Side-chain replacements in a minibinder against a fungal AIG2-like domain

A tryptophan on a β-strand was the landmark of this site, which also offered several tyrosines, a lysine and an acidic stretch. The target was a gamma-glutamylcyclotransferase AIG2-like domain-containing protein from Penicillium, possibly a single domain of it, and the binder had 67 residues. Nothing was measured: all structures and effects on binding came from a model.

Target sequence: MEYNFFCGSPMDQPTLAKILQEPGWHELHSAKILGWECKMWGKYRALVRGSADNVIHGMVFEVRTSEERDSIIAYEDAYETGAYGLQDCVIDLDGRGRVHGKAFAWNGESESLREGTFD

Starting binder sequence: RIVLPGQFFRDALAQYRADPDGFEAFVRREAGVTLDQFKELLRRFFRKAGGKLSDAQRQAVRDILGL

Here is the predicted structure of the unmutated complex.
Amino acid sequence: MEYNFFCGSPMDQPTLAKILQEPGWHELHSAKILGWECKMWGKYRALVRGSADNVIHGMVFEVRTSEERDSIIAYEDAYETGAYGLQDCVIDLDGRGRVHGKAFAWNGESESLREGTFD
Amino acid sequence: RIVLPGQFFRDALAQYRADPDGFEAFVRREAGVTLDQFKELLRRFFRKAGGKLSDAQRQAVRDILGL
């Protein structure tokens, strides 16, 4: 089991069900990650490393199987040459403390990104 | 090296289905690449994620690539 942080479209339940290829509700937990910034490629969010004071709010999914992990990676196109890569992060679960997990971070050139909105 | 978000590919397939004639302009405008560059990136995406696409999405890929 591994925690995966989302701040984009996988937080939408219909989208998450399509990603996992499993109808119905898939539990998400409110969370934040520390030391990251959210920038933009076009209309798409792109996480990059930021100052330790930066906070990004989102949701956490508990990845239970390799099939779930493979589906999420395929959705993000998070392979070696893709726009996102899977990176370790510290996740603060609302009301439950800090855990180790993963987030999809921007894997392209930083010059392609513009400033996003901090939440 | 040019990279495009996975969600961009999915939105591009929907755009192609909605307006095939305007697709090349969409790709140049939104991704800053030629249609030929986009096709190469789409082939790589399809090899890795094609099994996770809907039938309609896979058909759009085939149409764009001429398969």
């Amino acid at each position: 089991m591994e925690y995966n942080f989302f701040c984009g479209s996988p937080m939408d339940q219909p989208t998450l069900a399509k990603i996992l290829q499993e109808p119905g509700w898939h539990e998400l937990h409110s969370a934040k990650i520390l030391g990251w910034e959210c920038k933009m490629w076009g209309k798409y969010r792109a996480l990059v490393r930021g100052s330790a004071d930066n906070v990004i709010h989102g949701m956490v999914f508990e990845v239970r199987t390799s099939e779930e992990r493979d589906s999420i990676i395929a959705y993000e196109d998070a392979y070696e040459t893709g726009a996102y890569g899977l990176q370790d992060c510290v996740i603060d679960l609302d009301g439950r403390g800090r855990v180790h997990g993963k987030a999809f971070a921007w894997n392209g050139e930083s010059e392609s990104l513009r400033e996003g909105t901090f939440d | 090296r040019i990279v495009l978000p996975g969600q961009f590919f999915r939105d591009a397939l929907a755009q192609y289905r909605a307006d095939p004639d305007g697709f090349e302009a969409f790709v140049r405008r939104e991704a800053g690449v030629t249609l030929d560059q986009f096709k190469e990136l789409l082939r790589r995406f399809f090899r890795k994620a094609g099994g996770k696409l809907s039938d309609a999405q896979r058909q759009a890929v085939r149409d764009i690539l001429g398969l």

Initially, the binder's Leu4, Pro5, Phe8 and Ala31 gathered around the target's Trp41. Binder helix 1 lay against the target's Tyr44 and Tyr75, while helix 3 met Ala74, Asp77, Tyr79 and Thr81. Each round made replacements in the best design so far and was compared with it.

Round 1 combined D11E, K52P and G66A, after which the predicted affinity was higher. In helix 1, Glu11 kept the aspartate's salt bridge to target Lys43 and hydrogen bond to Tyr44, though not its packing on that ring. The binder's Gln7 gained a backbone hydrogen bond to Tyr44. Loop residue Pro52 gave up the lysine's contacts with target Gln21, Ser71 and Ala74, and position 66 in helix 4 had no lasting contact either way. No single replacement could be credited, and all three were carried forward.

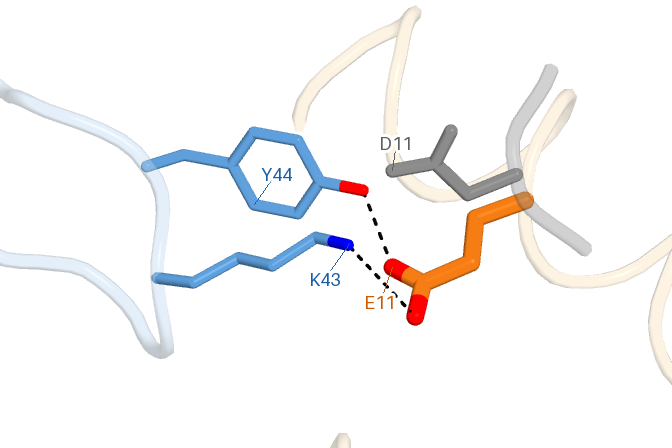
D11E beside target Lys43 and Tyr44, with the old side chain gray, the new one orange and target residues blue. These views use one predicted model apiece and draw its polar contacts as dashes; the text follows the consensus of the predictions, so the two can differ.

Round 2 made L4M, E11I and G51M, with the predicted effect that binding became much weaker. The binder adopted a different pose. Met4, in the N-terminal loop, lay on target Glu76 and Tyr84 instead of Trp41, and loop residue Met51 reached Glu80 and Thr81, where glycine had only grazed Ala74. Ile11, lacking a carboxylate, lost the bonds to Lys43 and Tyr44, one plausible cause among the three changes.

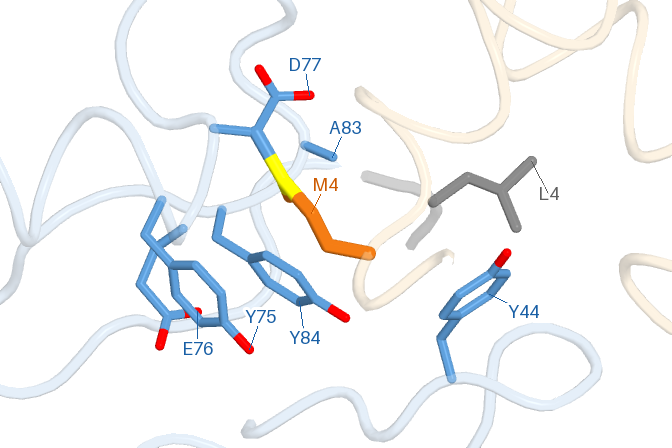
L4M, with the old binder overlaid on the new pose, near target Tyr44, Glu76 and Tyr84.

For the Q7M variant of round 3, binding was expected to be weaker. In helix 1, Gln7 had packed against and hydrogen-bonded to target Tyr75. Methionine kept the Tyr44 contacts and added a backbone bond to Asp77, but left Tyr75, and the binder's Arg10 also lost its bond to that residue. New contacts with target Thr81 apparently did not compensate, suggesting a need for a polar side-chain tip here.

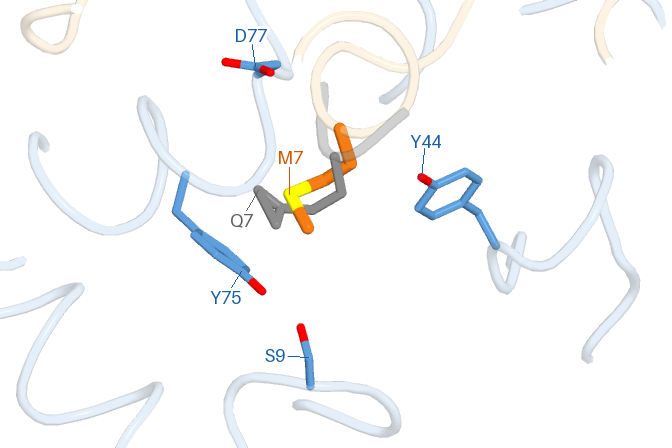
Q7M among target Ser9, Tyr44, Tyr75 and Asp77.

According to the prediction, K48R in round 4 made the binder better at holding the target. Lys48, in helix 3, had only rested against target Tyr79. Arginine kept that contact and added a salt bridge to Asp77 and a hydrogen bond to Thr81, probably because its broad guanidinium group can serve several partners at once. The replacement was retained.

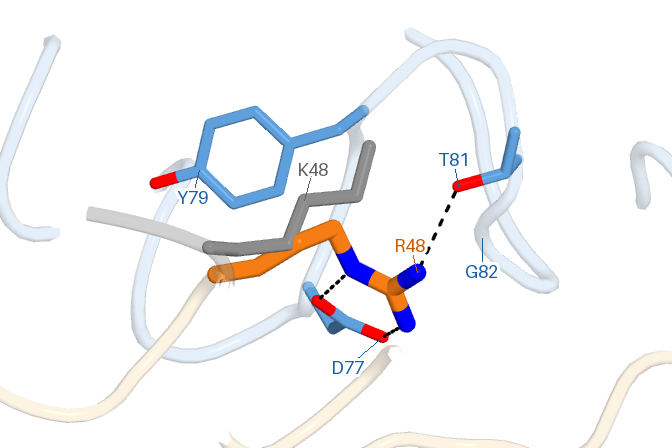
K48R with target Asp77, Tyr79 and Thr81.

After L4K, P5Y and F45M in round 5, the computed affinity was far lower. In an altered pose, the binder's Lys4 left target Trp41 to lie on Tyr75 and pair with Glu76, and Met45 in helix 3 touched Thr81 instead of Asp77. Tyr5 kept the proline's partners. The new salt bridge did not rescue the variant, although the cause of the loss was not isolated.

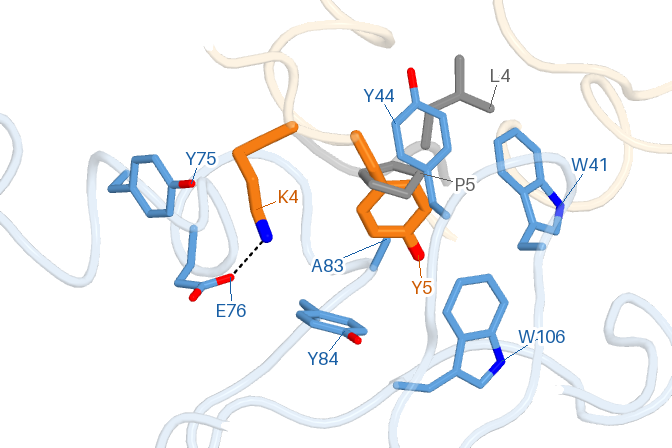
P5Y and L4K near target Trp41, Tyr44, Glu76 and Tyr84.

Round 6 introduced F8Y, R10N and E11K, all in helix 1, and the predicted result was much weaker binding. The model could not place the binder reliably. Previously, Phe8 had packed on target Trp41 and Tyr44, Arg10 had bonded to the Tyr75 backbone, and Glu11 had paired with Lys43. A lysine facing Lys43 may have been repelled, but any of the three changes could have contributed.

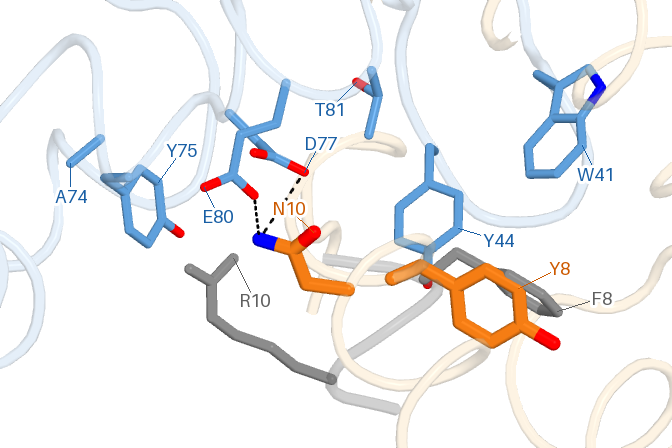
F8Y and R10N with target Trp41, Tyr44 and Tyr75.

With G6P in round 7, stronger binding was expected. Gly6, at the start of helix 1, had only brushed target Glu76 and Asp77, whereas the proline ring packed on both and on Tyr84. Nearby, the binder's Pro5 reached Trp106, Gln7 bonded to Ser9, and Arg10 lay on Tyr75 as Gln7 lost some contact with it. Proline suits the first turn of a helix and may have stiffened the backbone while filling space. It was kept.

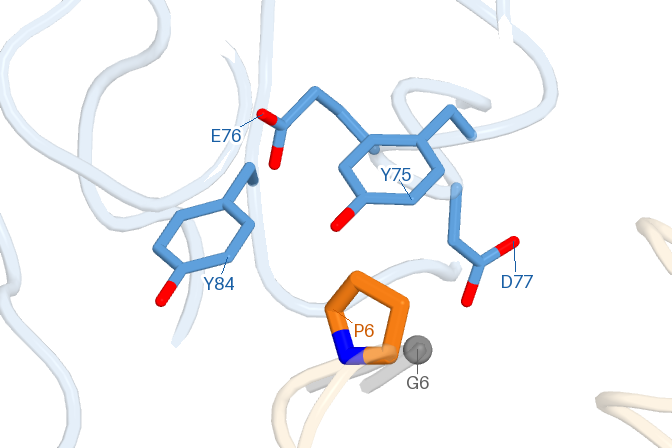
G6P against target Glu76, Asp77 and Tyr84.

In round 8, R1Y, F8Y and E11L were predicted to make the binder far worse at holding the target. No dependable pose emerged. The N-terminal Arg1 had hydrogen-bonded to the backbone of target Asn107 and, through its own backbone, to Glu109. Its replacement coincided with changes to the ring facing Trp41 and the charge facing Lys43, so the effects could not be separated.

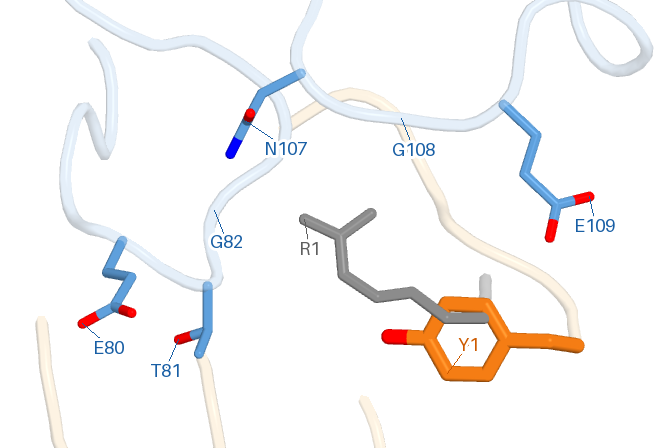
R1Y, with the variant overlaid on the earlier pose, near target Asn107, Gly108 and Glu109.

After R1Y, F8Y and E30M in round 9, the modelled affinity was much lower. The placement was again uncertain, although the binder's Glu11 was intact. Glu30, in helix 2, had scarcely reached target Trp41, making positions 1 and 8 the likelier causes. A tyrosine hydroxyl at position 8 might fit poorly against the target's rings, but this was not tested alone.

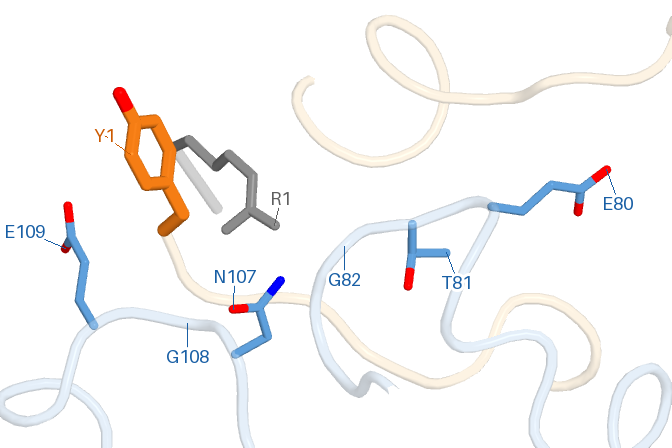
R1Y with target Asn107, Gly108 and Glu109.

Round 10 made E11L alone, and its computed effect was far weaker binding. The binder had no well-defined pose. Leucine is close to glutamate in size but can neither pair with target Lys43 nor accept a hydrogen bond from Tyr44. This pointed to the carboxylate as an anchor, consistent with the isoleucine and lysine variants.

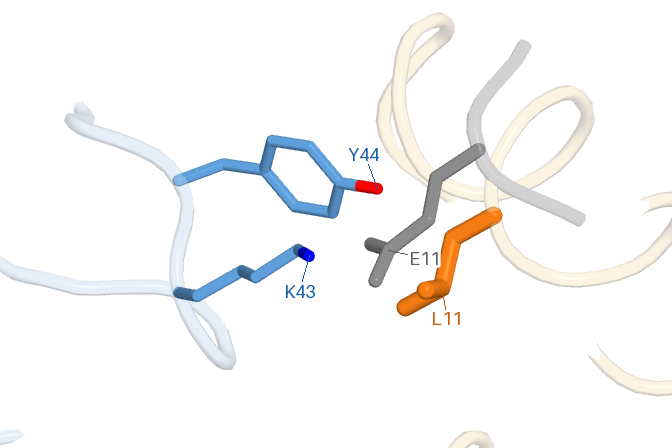
E11L beside target Lys43 and Tyr44.

For round 11, which reverted three positions through P6G, E11D and R48K, binding was expected to be weaker. The binder's Gly6 lost the proline's packing, Lys48 kept only target Tyr79, and Asp11 contacted Tyr44 without bridging to Lys43. The result agreed with rounds 4 and 7 but did not establish whether glutamate itself outperformed aspartate.

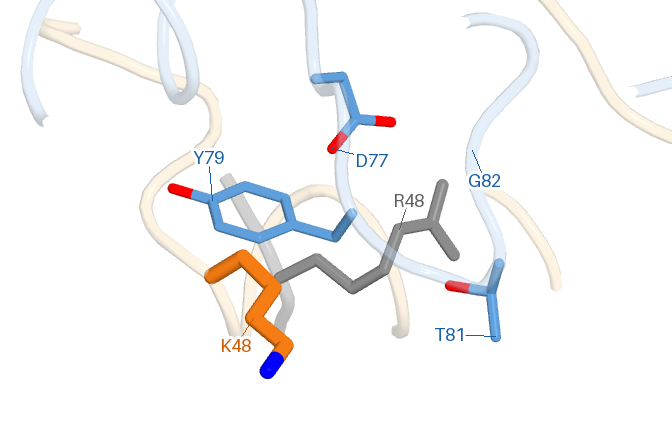
R48K with target Asp77, Tyr79 and Thr81.

According to the prediction, F8L in round 12 left the binder much worse at holding the target. No reliable pose was found. The binder's Phe8 had lain against target Trp41 and Tyr44, and the smaller, branched leucine presumably could not reproduce that ring-to-ring fit. Hydrophobicity alone appeared insufficient.

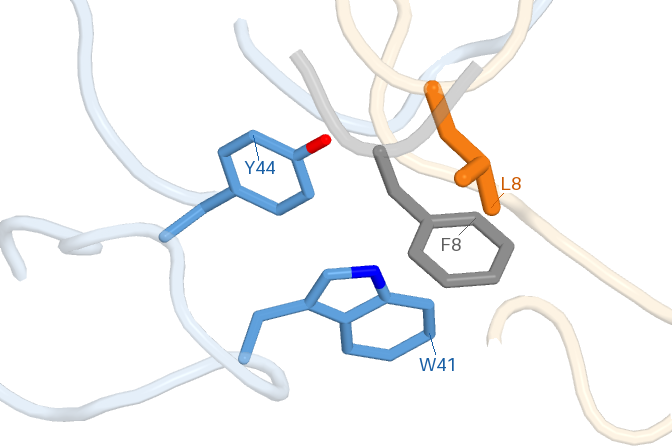
F8L next to target Trp41 and Tyr44.

After L4V, Q7R and R10M in round 13, the predicted affinity was far lower. The binder's Val4 still touched target Trp41, and Arg7 kept the glutamine's bonds while adding packing on Tyr75 and a salt bridge to Glu76. Met10, however, lost hold of Tyr75, and binder Val3, Pro6 and Phe45 each shed some contact. Losing Arg10 was a plausible but unproven explanation.

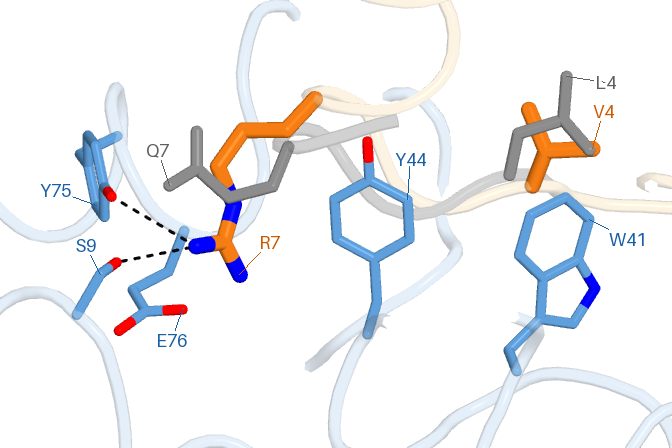
Q7R and L4V among target Trp41, Tyr44, Tyr75 and Glu76.

The predicted effect of A31V in round 14 was weaker binding. Ala31, in helix 2, had packed on target Trp41, whereas valine made no persistent contact. A β-branched side chain may have fitted this spot poorly, and it is also less favorable in a helix.

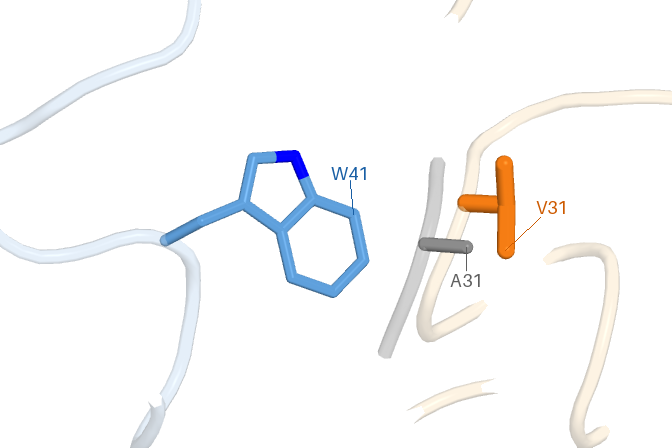
A31V beside target Trp41.

For the R1Y, P5V and A31V variant of round 15, binding was expected to be much weaker. The pose could not be assigned with confidence. Loop residue Pro5 had touched target Trp41, Tyr44, Tyr84 and Trp106, so replacing it may have disturbed a central fit. The drop exceeded that of A31V alone, implicating position 1, position 5 or both.

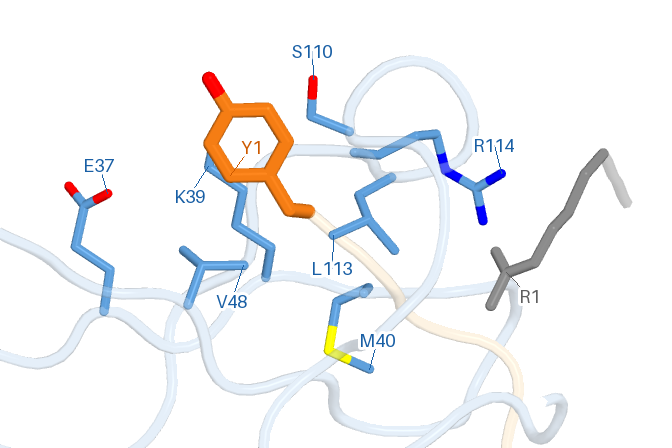
R1Y, with the variant overlaid on the earlier pose, near target Lys39, Met40 and Ser110.

In round 16, R48N was predicted to make the binder about as good at holding the target as before. Asparagine lost the salt bridge to target Asp77 but still packed on Tyr79 and hydrogen-bonded to Thr81, which the binder's Arg44 now also touched. The Thr81 bond, missing from the lysine replaced in round 4, may therefore have mattered more than the charge. Arg48 stayed.

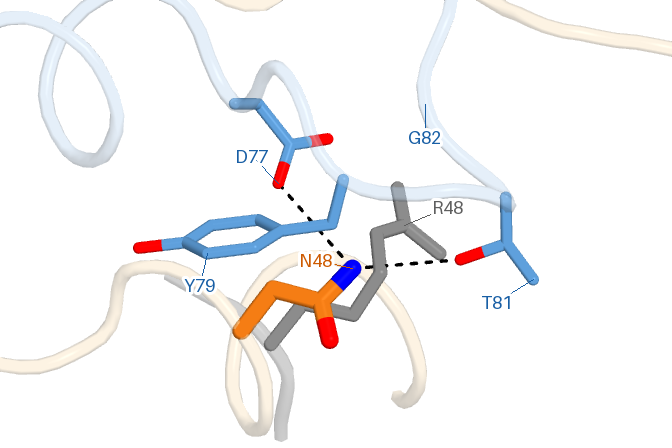
R48N with target Asp77, Tyr79 and Thr81.

After R1Y, A31I and F45Y in round 17, the computed affinity was much lower. The model settled on no trustworthy pose. Ile31 put a branched side chain where alanine had met target Trp41, and Tyr45 added a hydroxyl to the ring that had rested on Asp77. Like those two, R1Y was never tried alone, so its share remained unknown.

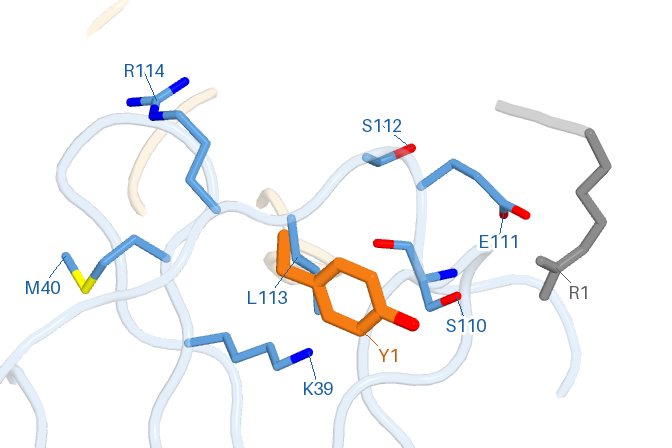
R1Y, with the variant overlaid on the earlier pose, near target Lys39, Ser110 and Glu111.

Round 18 made L4E, with the modelled effect of far weaker binding. The binder's position was left undetermined. Leu4 had covered target Trp41, a nonpolar surface probably ill suited to a carboxylate. The variants carrying methionine, lysine or valine here had also fared badly, though alongside other changes.

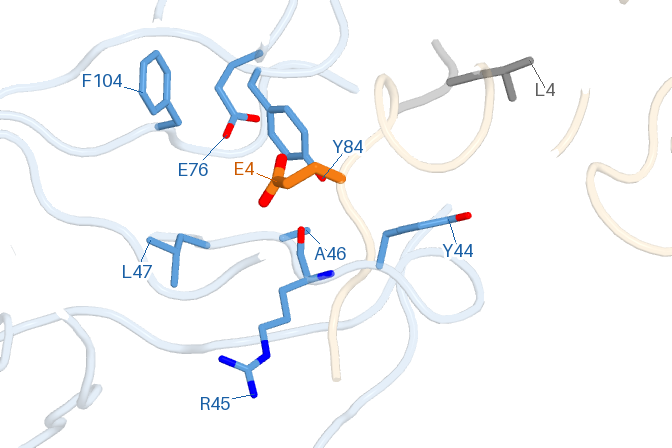
L4E, with the variant overlaid on the earlier pose, near target Tyr44, Glu76 and Tyr84.

The best design overall was that of round 7, carrying G6P, D11E, K48R, K52P and G66A. It was predicted to bind far better than the starting design, and its interface was modelled with confidence.

Final binder sequence: RIVLPPQFFREALAQYRADPDGFEAFVRREAGVTLDQFKELLRRFFRRAGGPLSDAQRQAVRDILAL

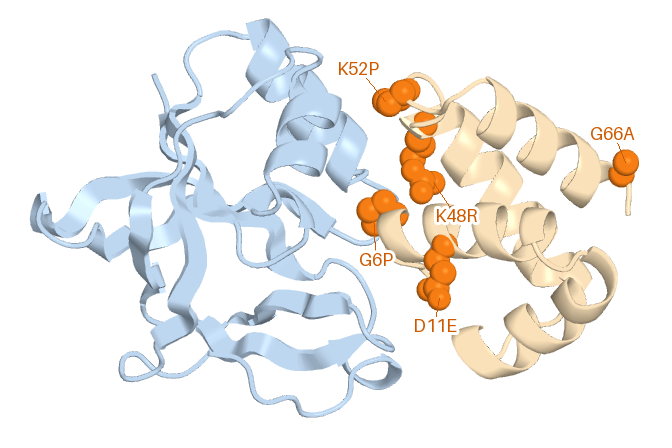
The final complex, with the target pale blue, the binder pale orange and side chains differing from the start as orange spheres.

The predictions favored a closely fitted nonpolar cluster around the target's Trp41 and Tyr44, with leucine at binder position 4, phenylalanine at 8 and a small alanine at 31. They also favored proline at 6 against target Glu76, Asp77 and Tyr84, glutamine at 7 toward Tyr75, a carboxylate at 11 facing Lys43 and Tyr44, and arginine or asparagine at 48 bonding to Thr81. Binder Arg1, Pro5, Arg10 and Phe45 seemed worth keeping, though they were replaced only in combinations. The changes to avoid, on the model's evidence, were an acidic residue at 4, loss of the ring at 8, branching at 31, and nonpolar side chains at 7 or 11.